Student: The target is the C-terminal domain-containing protein of sporulation initiation factor Spo0A from Ruminococcus: MKNDIFKNIAIQNGTTEAEVKREIEKSIAEACKDPNAPINNIGSGTVPTPEEVMEYILKEVVKTKMN

The starting binder is a nanobody: EVQLVESGGGVVQPGGSLRLSCAASGFSFPIIASYWYRQAAGIERELIASITIVGDTEYVDSVKGRFTISRDNSENTMYLQMNSLRAEDTGLYYCAALFLSVNPRGGLSLFDYWGQGTLVTVSS

Predicted structure:
């Protein structure tokens, strides 16, 4: 299921799924260096995975719809 | 530059059907989710349907069973099939898209972009 997300991103950006995950991992790690960043609350006490972040983002989309 | 262009609006009788299209172009960021909103005169804009990049859909109760959101992967186009239309469905219909900006140098951002709207009038 999460593979479909990264596949679609790879297709849209003309790259590979592995590269997409790597770029997202680096962006997450960099964002987590700010201890006040909300992204720090997504993982189970550490830097969240690309899968965890994407799941959170999709959840927020549903929440936005309910408003 | 990103463009979302709605089409398919028009005048239709109660009980009729219309299909709206939202064509996306000019984007270099992935689209994570797409939405249809509507706005009747004098009322705040209302989210009515959404579809995610994995195909999950949501609808407000007032349109469930009558409206169907869908996506055509080959055309970068989203649709809203509207059946059993009622006078209260009259309004300006907007598509919107949620983009994820991924910057390998340390950024993740979410951006919304909106179309200009297409008018739907349900009138006898």
């Amino acid at each position: 299921m999460k593979n479909d997300i990264f596949k679609n991103i790879a297709i849209q950006n003309g790259t590979t799924e592995a590269e997409v995950k790597r770029e997202i991992e680096k962006s997450i790690a960099e964002a987590c260096k700010d201890p006040n960043a909300p992204i720090n609350n997504i993982g189970s006490g550490t830097v969240p995975t690309p899968e965890e972040v994407m799941e959170y983002i999709l959840k927020e989309v549903v929440k936005t719809k309910m408003n | 530059e990103v463009q979302l262009v709605e089409s398919g609006g028009g005048v239709v009788q109660p009980g009729g059907s219309l299909r709206l299209s939202c064509a996306a172009s000019g984007f270099s960021f992935p689209i994570i989710a797409s939405y249809w909103y509507r706005q009747a005169a004098g009322i705040e804009r209302e989210l009515i349907a959404s579809i995610t990049i994995v195909g999950d859909t949501e609808y407000v109760d007032s349109v469930k069973g009558r409206f169907t959101i869908s996506r055509d992967n080959s055309e970068n186009t989203m649709y809203l099939q509207m059946n059993s239309l009622r006078a209260e469905d009259t309004g300006l219909y907007y598509c919107a898209a949620l983009f994820l900006s991924v910057n390998p140098r340390g950024g993740l951002s979410l951006f919304d972009y909106w179309g200009q709207g297409t008018l739907v009038t349900v009138s006898s």

Where do they meet?

Tutor: On a mostly helical surface. Numbering sequentially along each chain, the binder's CDR1 and CDR2 loops meet target I5, N8, I9 and Q12, while CDR3 covers target I24, S27, I39, M54, I57 and V61. Every structure and outcome here is computed, and nothing is measured.

Student: Will the target be bound less tightly after I31->S in CDR1 and N103->Y in CDR3?

Tutor: No, about equally tightly, by prediction. Binder I31 and N103 make backbone hydrogen bonds to target Q12 and S27, respectively. Both vanish as the pose shifts and the tyrosine settles against target N13. New bonds from binder S28 and P30 to target Q12 may compensate. The start remains the working design.

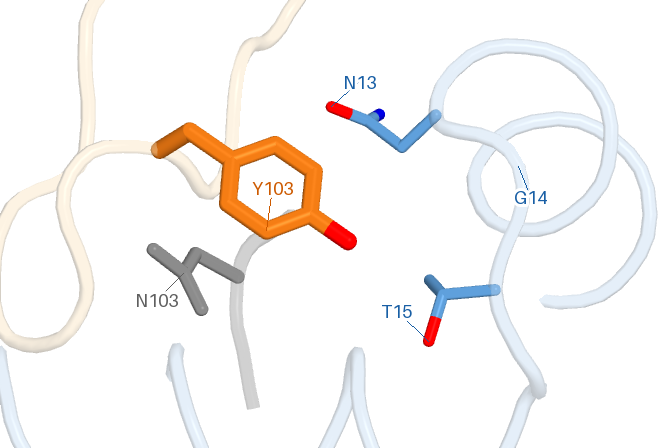
N103->Y near target N13, G14 and T15, with the old binder laid onto the new pose, the old side chain gray, the new orange and target residues blue. Throughout, dashed lines are the polar contacts of just the one model drawn; only those that persist from model to model count as bonds in the text.

Student: What happens to affinity when I53->E and V54->L are introduced into CDR2?

Tutor: Predicted affinity falls. Binder I53 originally lies against target N8 and bonds to it through the backbone, while binder V54 touches target I5. This candidate has no reliable pose, so a cost for putting charge beside nonpolar surface is only a guess.

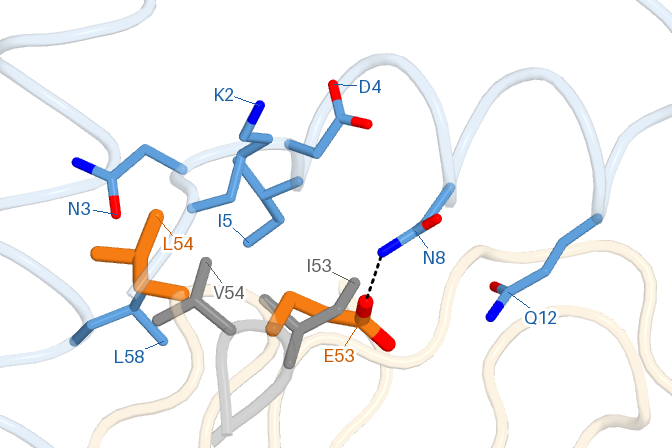
I53->E and V54->L near target D4, I5, N8 and L58.

Student: Would V54->L with G106->S in CDR3 make a stronger or a weaker candidate?

Tutor: Neither; it seems equivalent in the predictions. Leucine keeps the contact with target I5 and also reaches D4 and L58, while serine, like glycine, only grazes target E30. Extra contact brings no evident benefit, and neither swap stays.

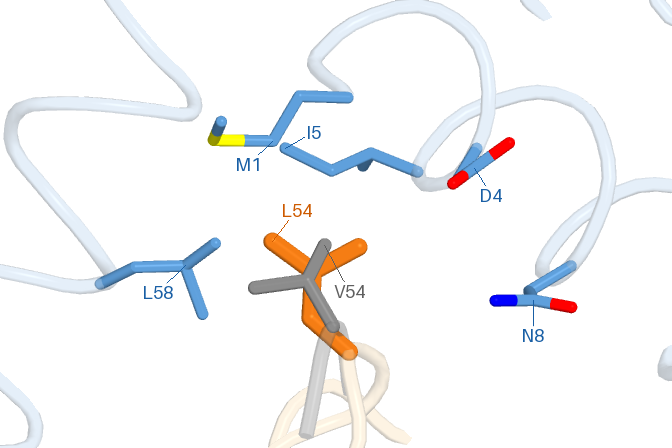
V54->L near target D4, I5 and L58.

Student: In which direction do P30->Y in CDR1 and G106->R shift affinity?

Tutor: Upward; predicted affinity rises sharply, and this becomes the working design. Proline rests only on target I9, whereas tyrosine spans I9, N13, V20 and I24. The arginine merely brushes target E30. An aromatic ring filling a largely nonpolar patch is the likelier explanation, though the swaps arrive together.

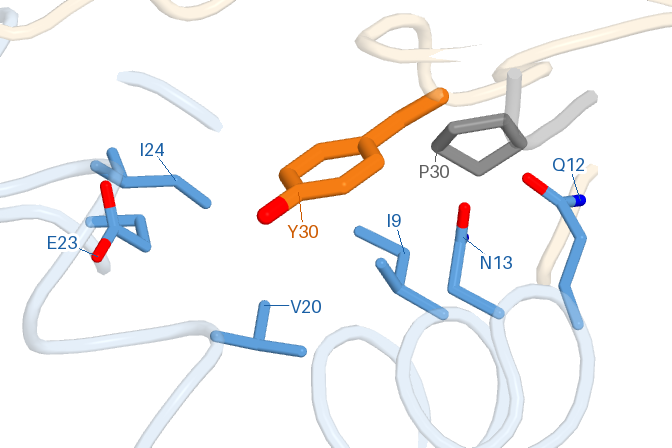
P30->Y among target I9, N13, V20 and I24.

Student: Do S28->T and Y30->F, both in CDR1, rate as positive, negative or null for affinity?

Tutor: Negative, the predictions say. Phenylalanine touches the same target residues as tyrosine, and threonine only skims target N13 where serine has no steady partner. The tyrosine hydroxyl may matter, but these contacts don't show why. Binder I31 also stops packing against target Q12.

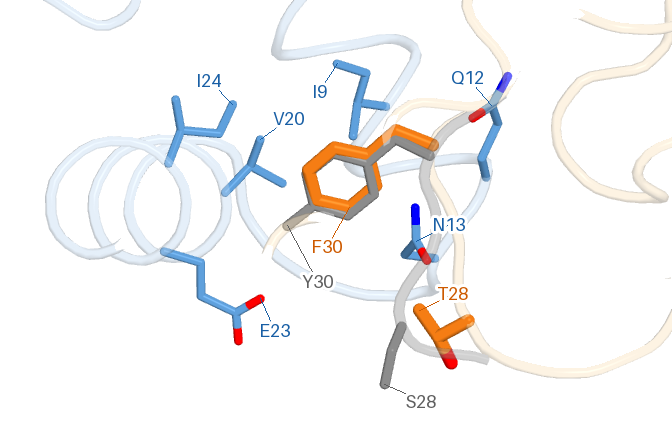
Y30->F and S28->T near target I9, N13, V20 and I24.

Student: Will the target be bound less tightly after N103->S and L108->Y in CDR3?

Tutor: Yes, less tightly, as modelled. Binder position 108 leaves target S27 and I28 for I39, I42, Y56 and I57, plausible company for an aromatic ring. But position 103 loses its backbone bond to target S27, and binder L110 loses target V61. Those losses may outweigh the new packing.

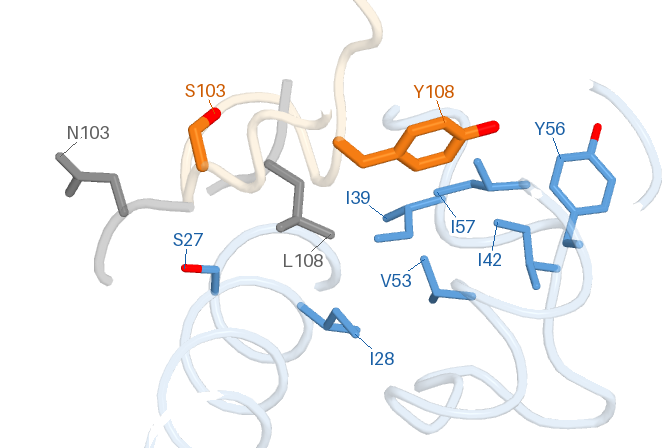
L108->Y and N103->S near target S27, I39, I42, Y56 and I57.

Student: What happens to affinity when L108->Y comes with V102->P, also in CDR3?

Tutor: Computed affinity holds steady, so neither is kept. Tyrosine reaches target I39, V53 and I57, and binder P104 gains a backbone bond to target A31. Proline gives up valine's packing against target I24, so gains and losses may cancel.

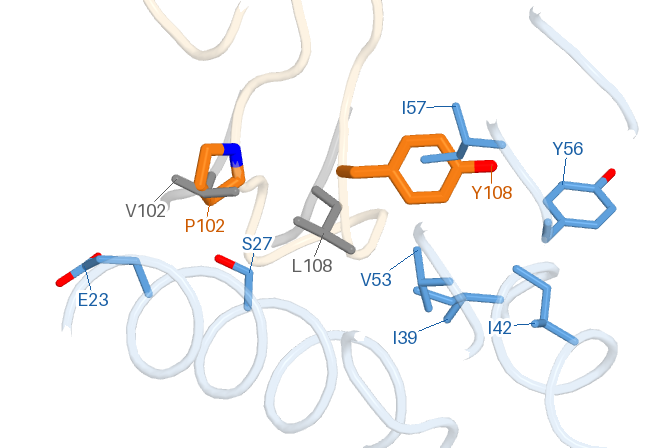
L108->Y and V102->P near target E23, I39, V53 and I57.

Student: Would Y30->I, R106->K and G107->E make a stronger or a weaker candidate?

Tutor: Far weaker, by prediction. Isoleucine retains only target I9 from the tyrosine's broad patch, and neighboring binder I31 and I32 lose packing too. In CDR3, lysine stays peripheral, while glutamate presses on target A31, near acidic E30. Losing the ring probably hurts, and the added negative charge may contribute.

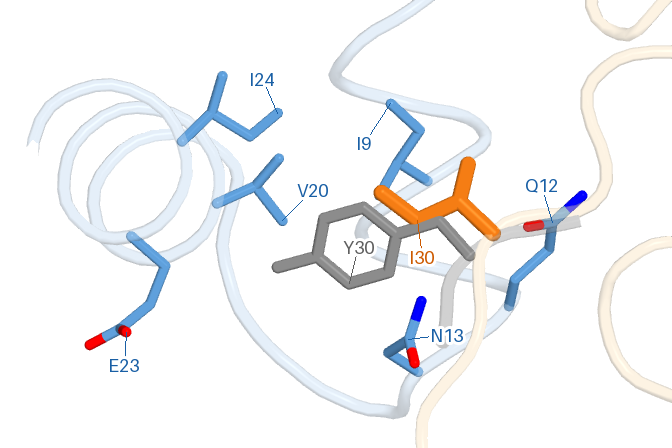
Y30->I near target I9, N13, V20 and I24.

Student: Which way does affinity move with D56->A in CDR2, plus R105->W and G107->D in CDR3?

Tutor: Downward; it is expected to drop. The first two swaps remove faint contacts with the oppositely charged target K2 and E30, and the tryptophan finds no steady partner. Aspartate rests on target A31, and the backbone bond to target S27 passes from binder N103 to V102. Perhaps replacing the flexible glycine distorts the loop.

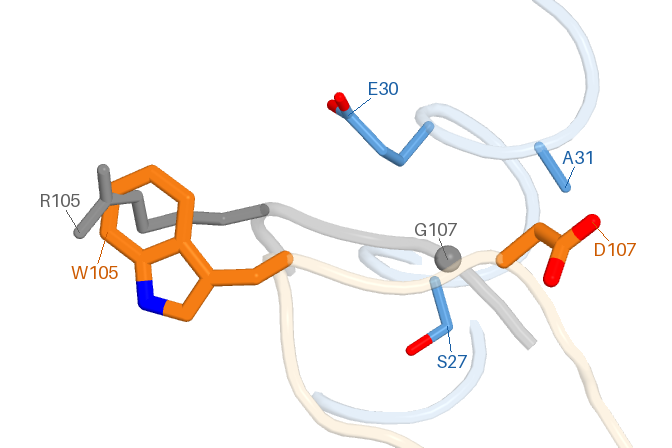
G107->D and R105->W near target S27, E30 and A31.

Student: How would you rate Y35->D in CDR1 with G107->V and L110->V in CDR3?

Tutor: Negative for predicted affinity. Aspartate keeps tyrosine's contact with target K65 and adds a salt bridge, while binder V107 packs against target S27, E30 and A31, which glycine only grazes. But the shorter binder V110 loses target V61, and contacts with target M54, V62 and M66 disappear elsewhere. A salt bridge may not repay that much nonpolar packing.

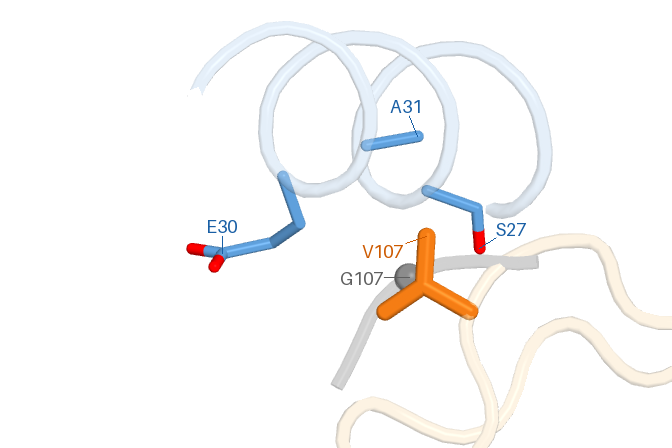
G107->V beside target S27, E30 and A31.

Student: Will the target be bound less tightly after S28->T, G55->D and V102->P, one in each loop?

Tutor: No, more tightly, the predictions say, and all three enter the working design. Binder positions 28 and 55 have no steady target contact before or after, and position 102 moves from target I24 to E23. Binder framework residue N73 gains packing and a hydrogen bond with target N8. The benefit may be indirect, since the swapped residues' contacts hardly explain it.

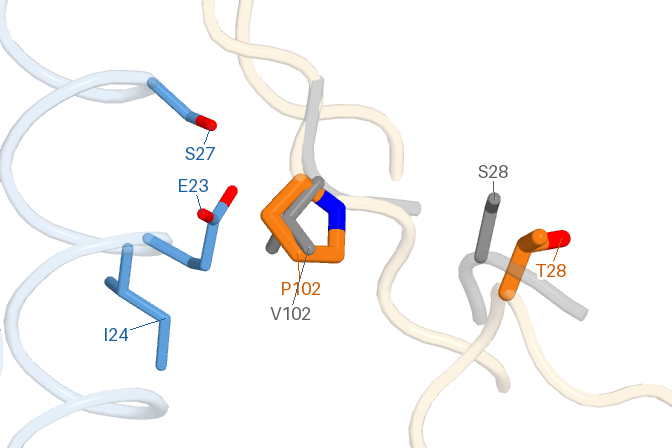
V102->P and S28->T, with target E23, I24 and S27.

Student: What happens to affinity with Y35->R, L108->I and, late in CDR3, D112->G?

Tutor: Modelled affinity falls steeply. Target K65 loses both its packing with binder Y35 and its salt bridge with binder D112. Arginine bonds to the backbone of target V61 and T64 instead. Isoleucine gives up leucine's hold on target S27 and I28 for glancing contacts. Several supports go at once, so the blame can't be divided.

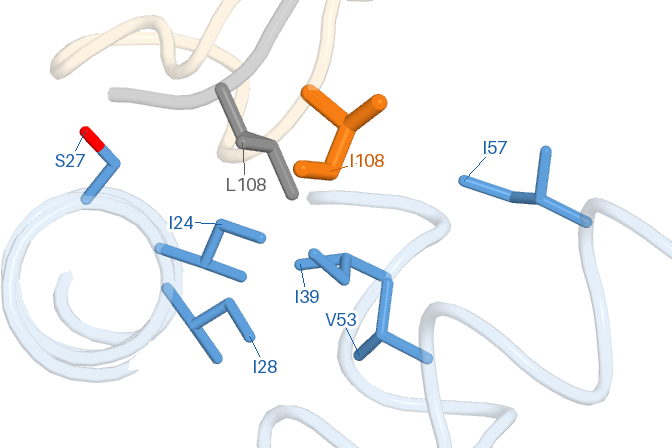
L108->I near target S27, I28, I39 and I57.

Student: Would V54->Y with L108->Y be a stronger or a weaker candidate?

Tutor: Weaker, it seems from the predictions. Binder Y108 again finds target I39, V53 and I57. Position 54 keeps target I5 but trades D4 for K2 and L58, and binder I31 loses its packing on target Q12. A bulky ring in CDR2 may unsettle that end of the interface.

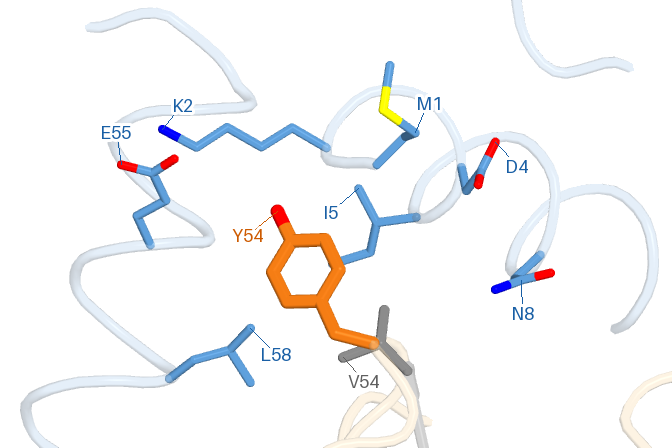
V54->Y near target K2, D4, I5 and L58.

Student: In which direction do I53->V and N103->S shift affinity?

Tutor: Neither; predicted affinity is about unchanged, and the working design stands. Valine loses isoleucine's packing on target N8 and I9, but both positions keep their backbone bonds, to target N8 and S27. Smaller side chains may be tolerable here while those bonds survive.

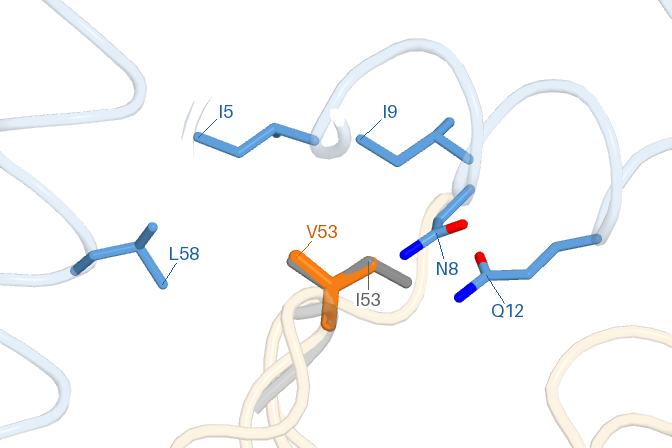
I53->V near target I5, N8 and I9.

Student: Positive, negative or null for F29->G and S34->M in CDR1, together with L108->Y?

Tutor: Positive for computed affinity, and all three join the working design. Tyrosine exchanges target S27 and I28 for the nonpolar I39, V53 and I57, and binder P104 bonds to the backbone of target A31. Binder position 29 still only brushes the target and 34 has no steady contact, though binder F27 now meets target Q12. Earlier candidates show similar tyrosine packing without improving, so its companion swaps seem to matter, perhaps by reshaping CDR1.

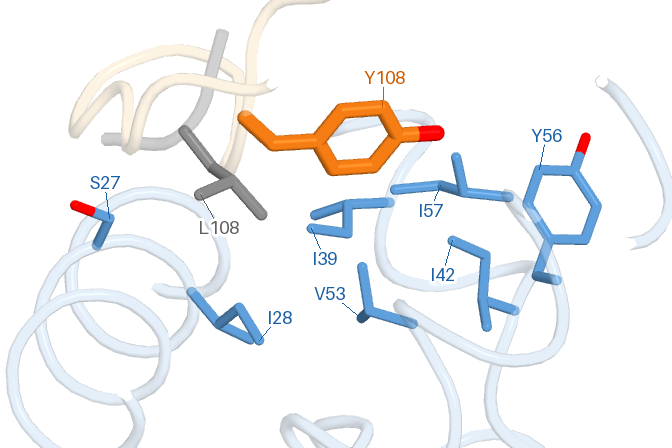
L108->Y among target I39, V53 and I57.

Student: Will the target be bound less tightly after Y30->F, R106->G and Y108->L?

Tutor: Yes, less tightly, by prediction. Phenylalanine keeps the ring's contacts, and binder position 106 stays marginal. Leucine retreats from target I39, V53 and I57 to S27, and binder N103 and P104 lose their backbone bonds. Either the CDR3 rearrangement or the missing hydroxyl at position 30 could be responsible.

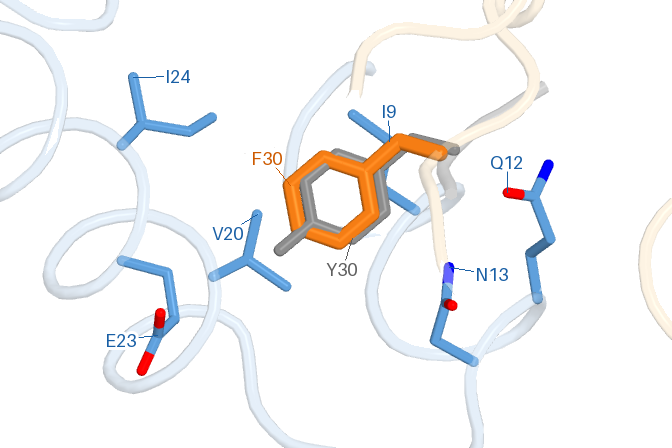
Y30->F near target I9, N13, V20 and I24.

Student: What happens to affinity with E58->L in CDR2 and G107->W?

Tutor: Predicted affinity falls a long way. Leucine touches target M66 just as glutamate does. Where glycine makes only light contact, tryptophan occupies target I39, V53 and I57, the patch used by binder Y108, which now reaches target V61. Packing on target Q12 and K65 is lost elsewhere, suggesting that competing rings disturb the wider fit.

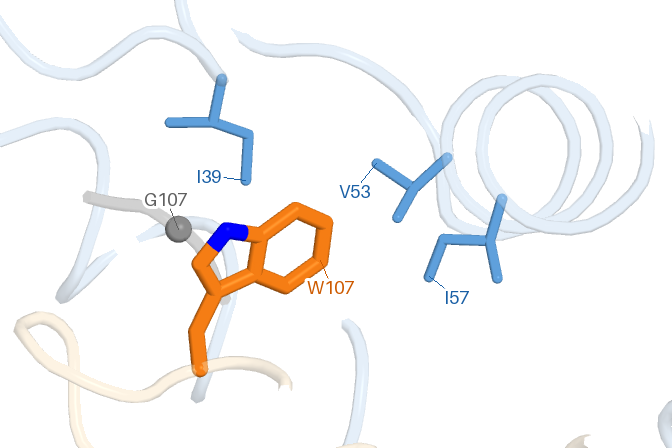
G107->W against target I39, V53 and I57, with the old binder laid onto the new pose.

Student: Which design comes out best overall?

Tutor: The one carrying S28->T, F29->G, P30->Y, S34->M, G55->D, V102->P, G106->R and L108->Y. It is predicted to bind far better than the start, with a confidently modelled interface: EVQLVESGGGVVQPGGSLRLSCAASGFTGYIIAMYWYRQAAGIERELIASITIVDDTEYVDSVKGRFTISRDNSENTMYLQMNSLRAEDTGLYYCAALFLSPNPRRGYSLFDYWGQGTLVTVSS

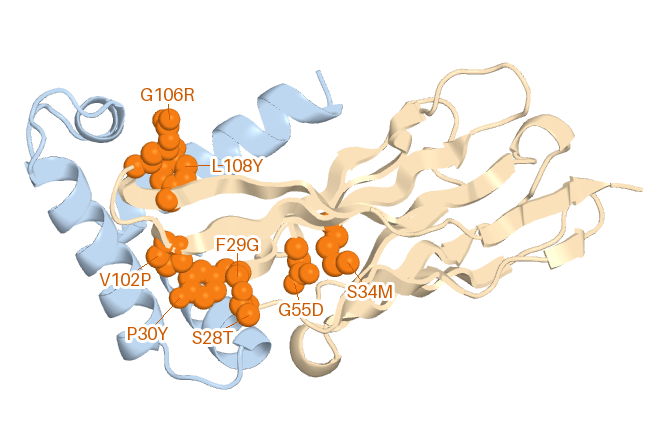
The final complex, with the target pale blue, the binder pale orange and side chains that differ from the start as orange spheres.

Student: So what does this target want from a binder?

Tutor: The predictions favor tyrosine at binder position 30, across target I9, N13, V20 and I24. With suitable companion swaps, they favor another at 108, against target I39, V53 and I57. They also favor keeping nonpolar binder V54 and L110, the backbone bonds from binder 31, 53, 103 and 104, and aromatic Y35 and acidic D112 around target K65.

They argue against replacing binder G107 or Y30, since every candidate that does so fares worse, though always alongside other swaps. Added bulk or a new salt bridge tends not to help when established contacts are lost in exchange.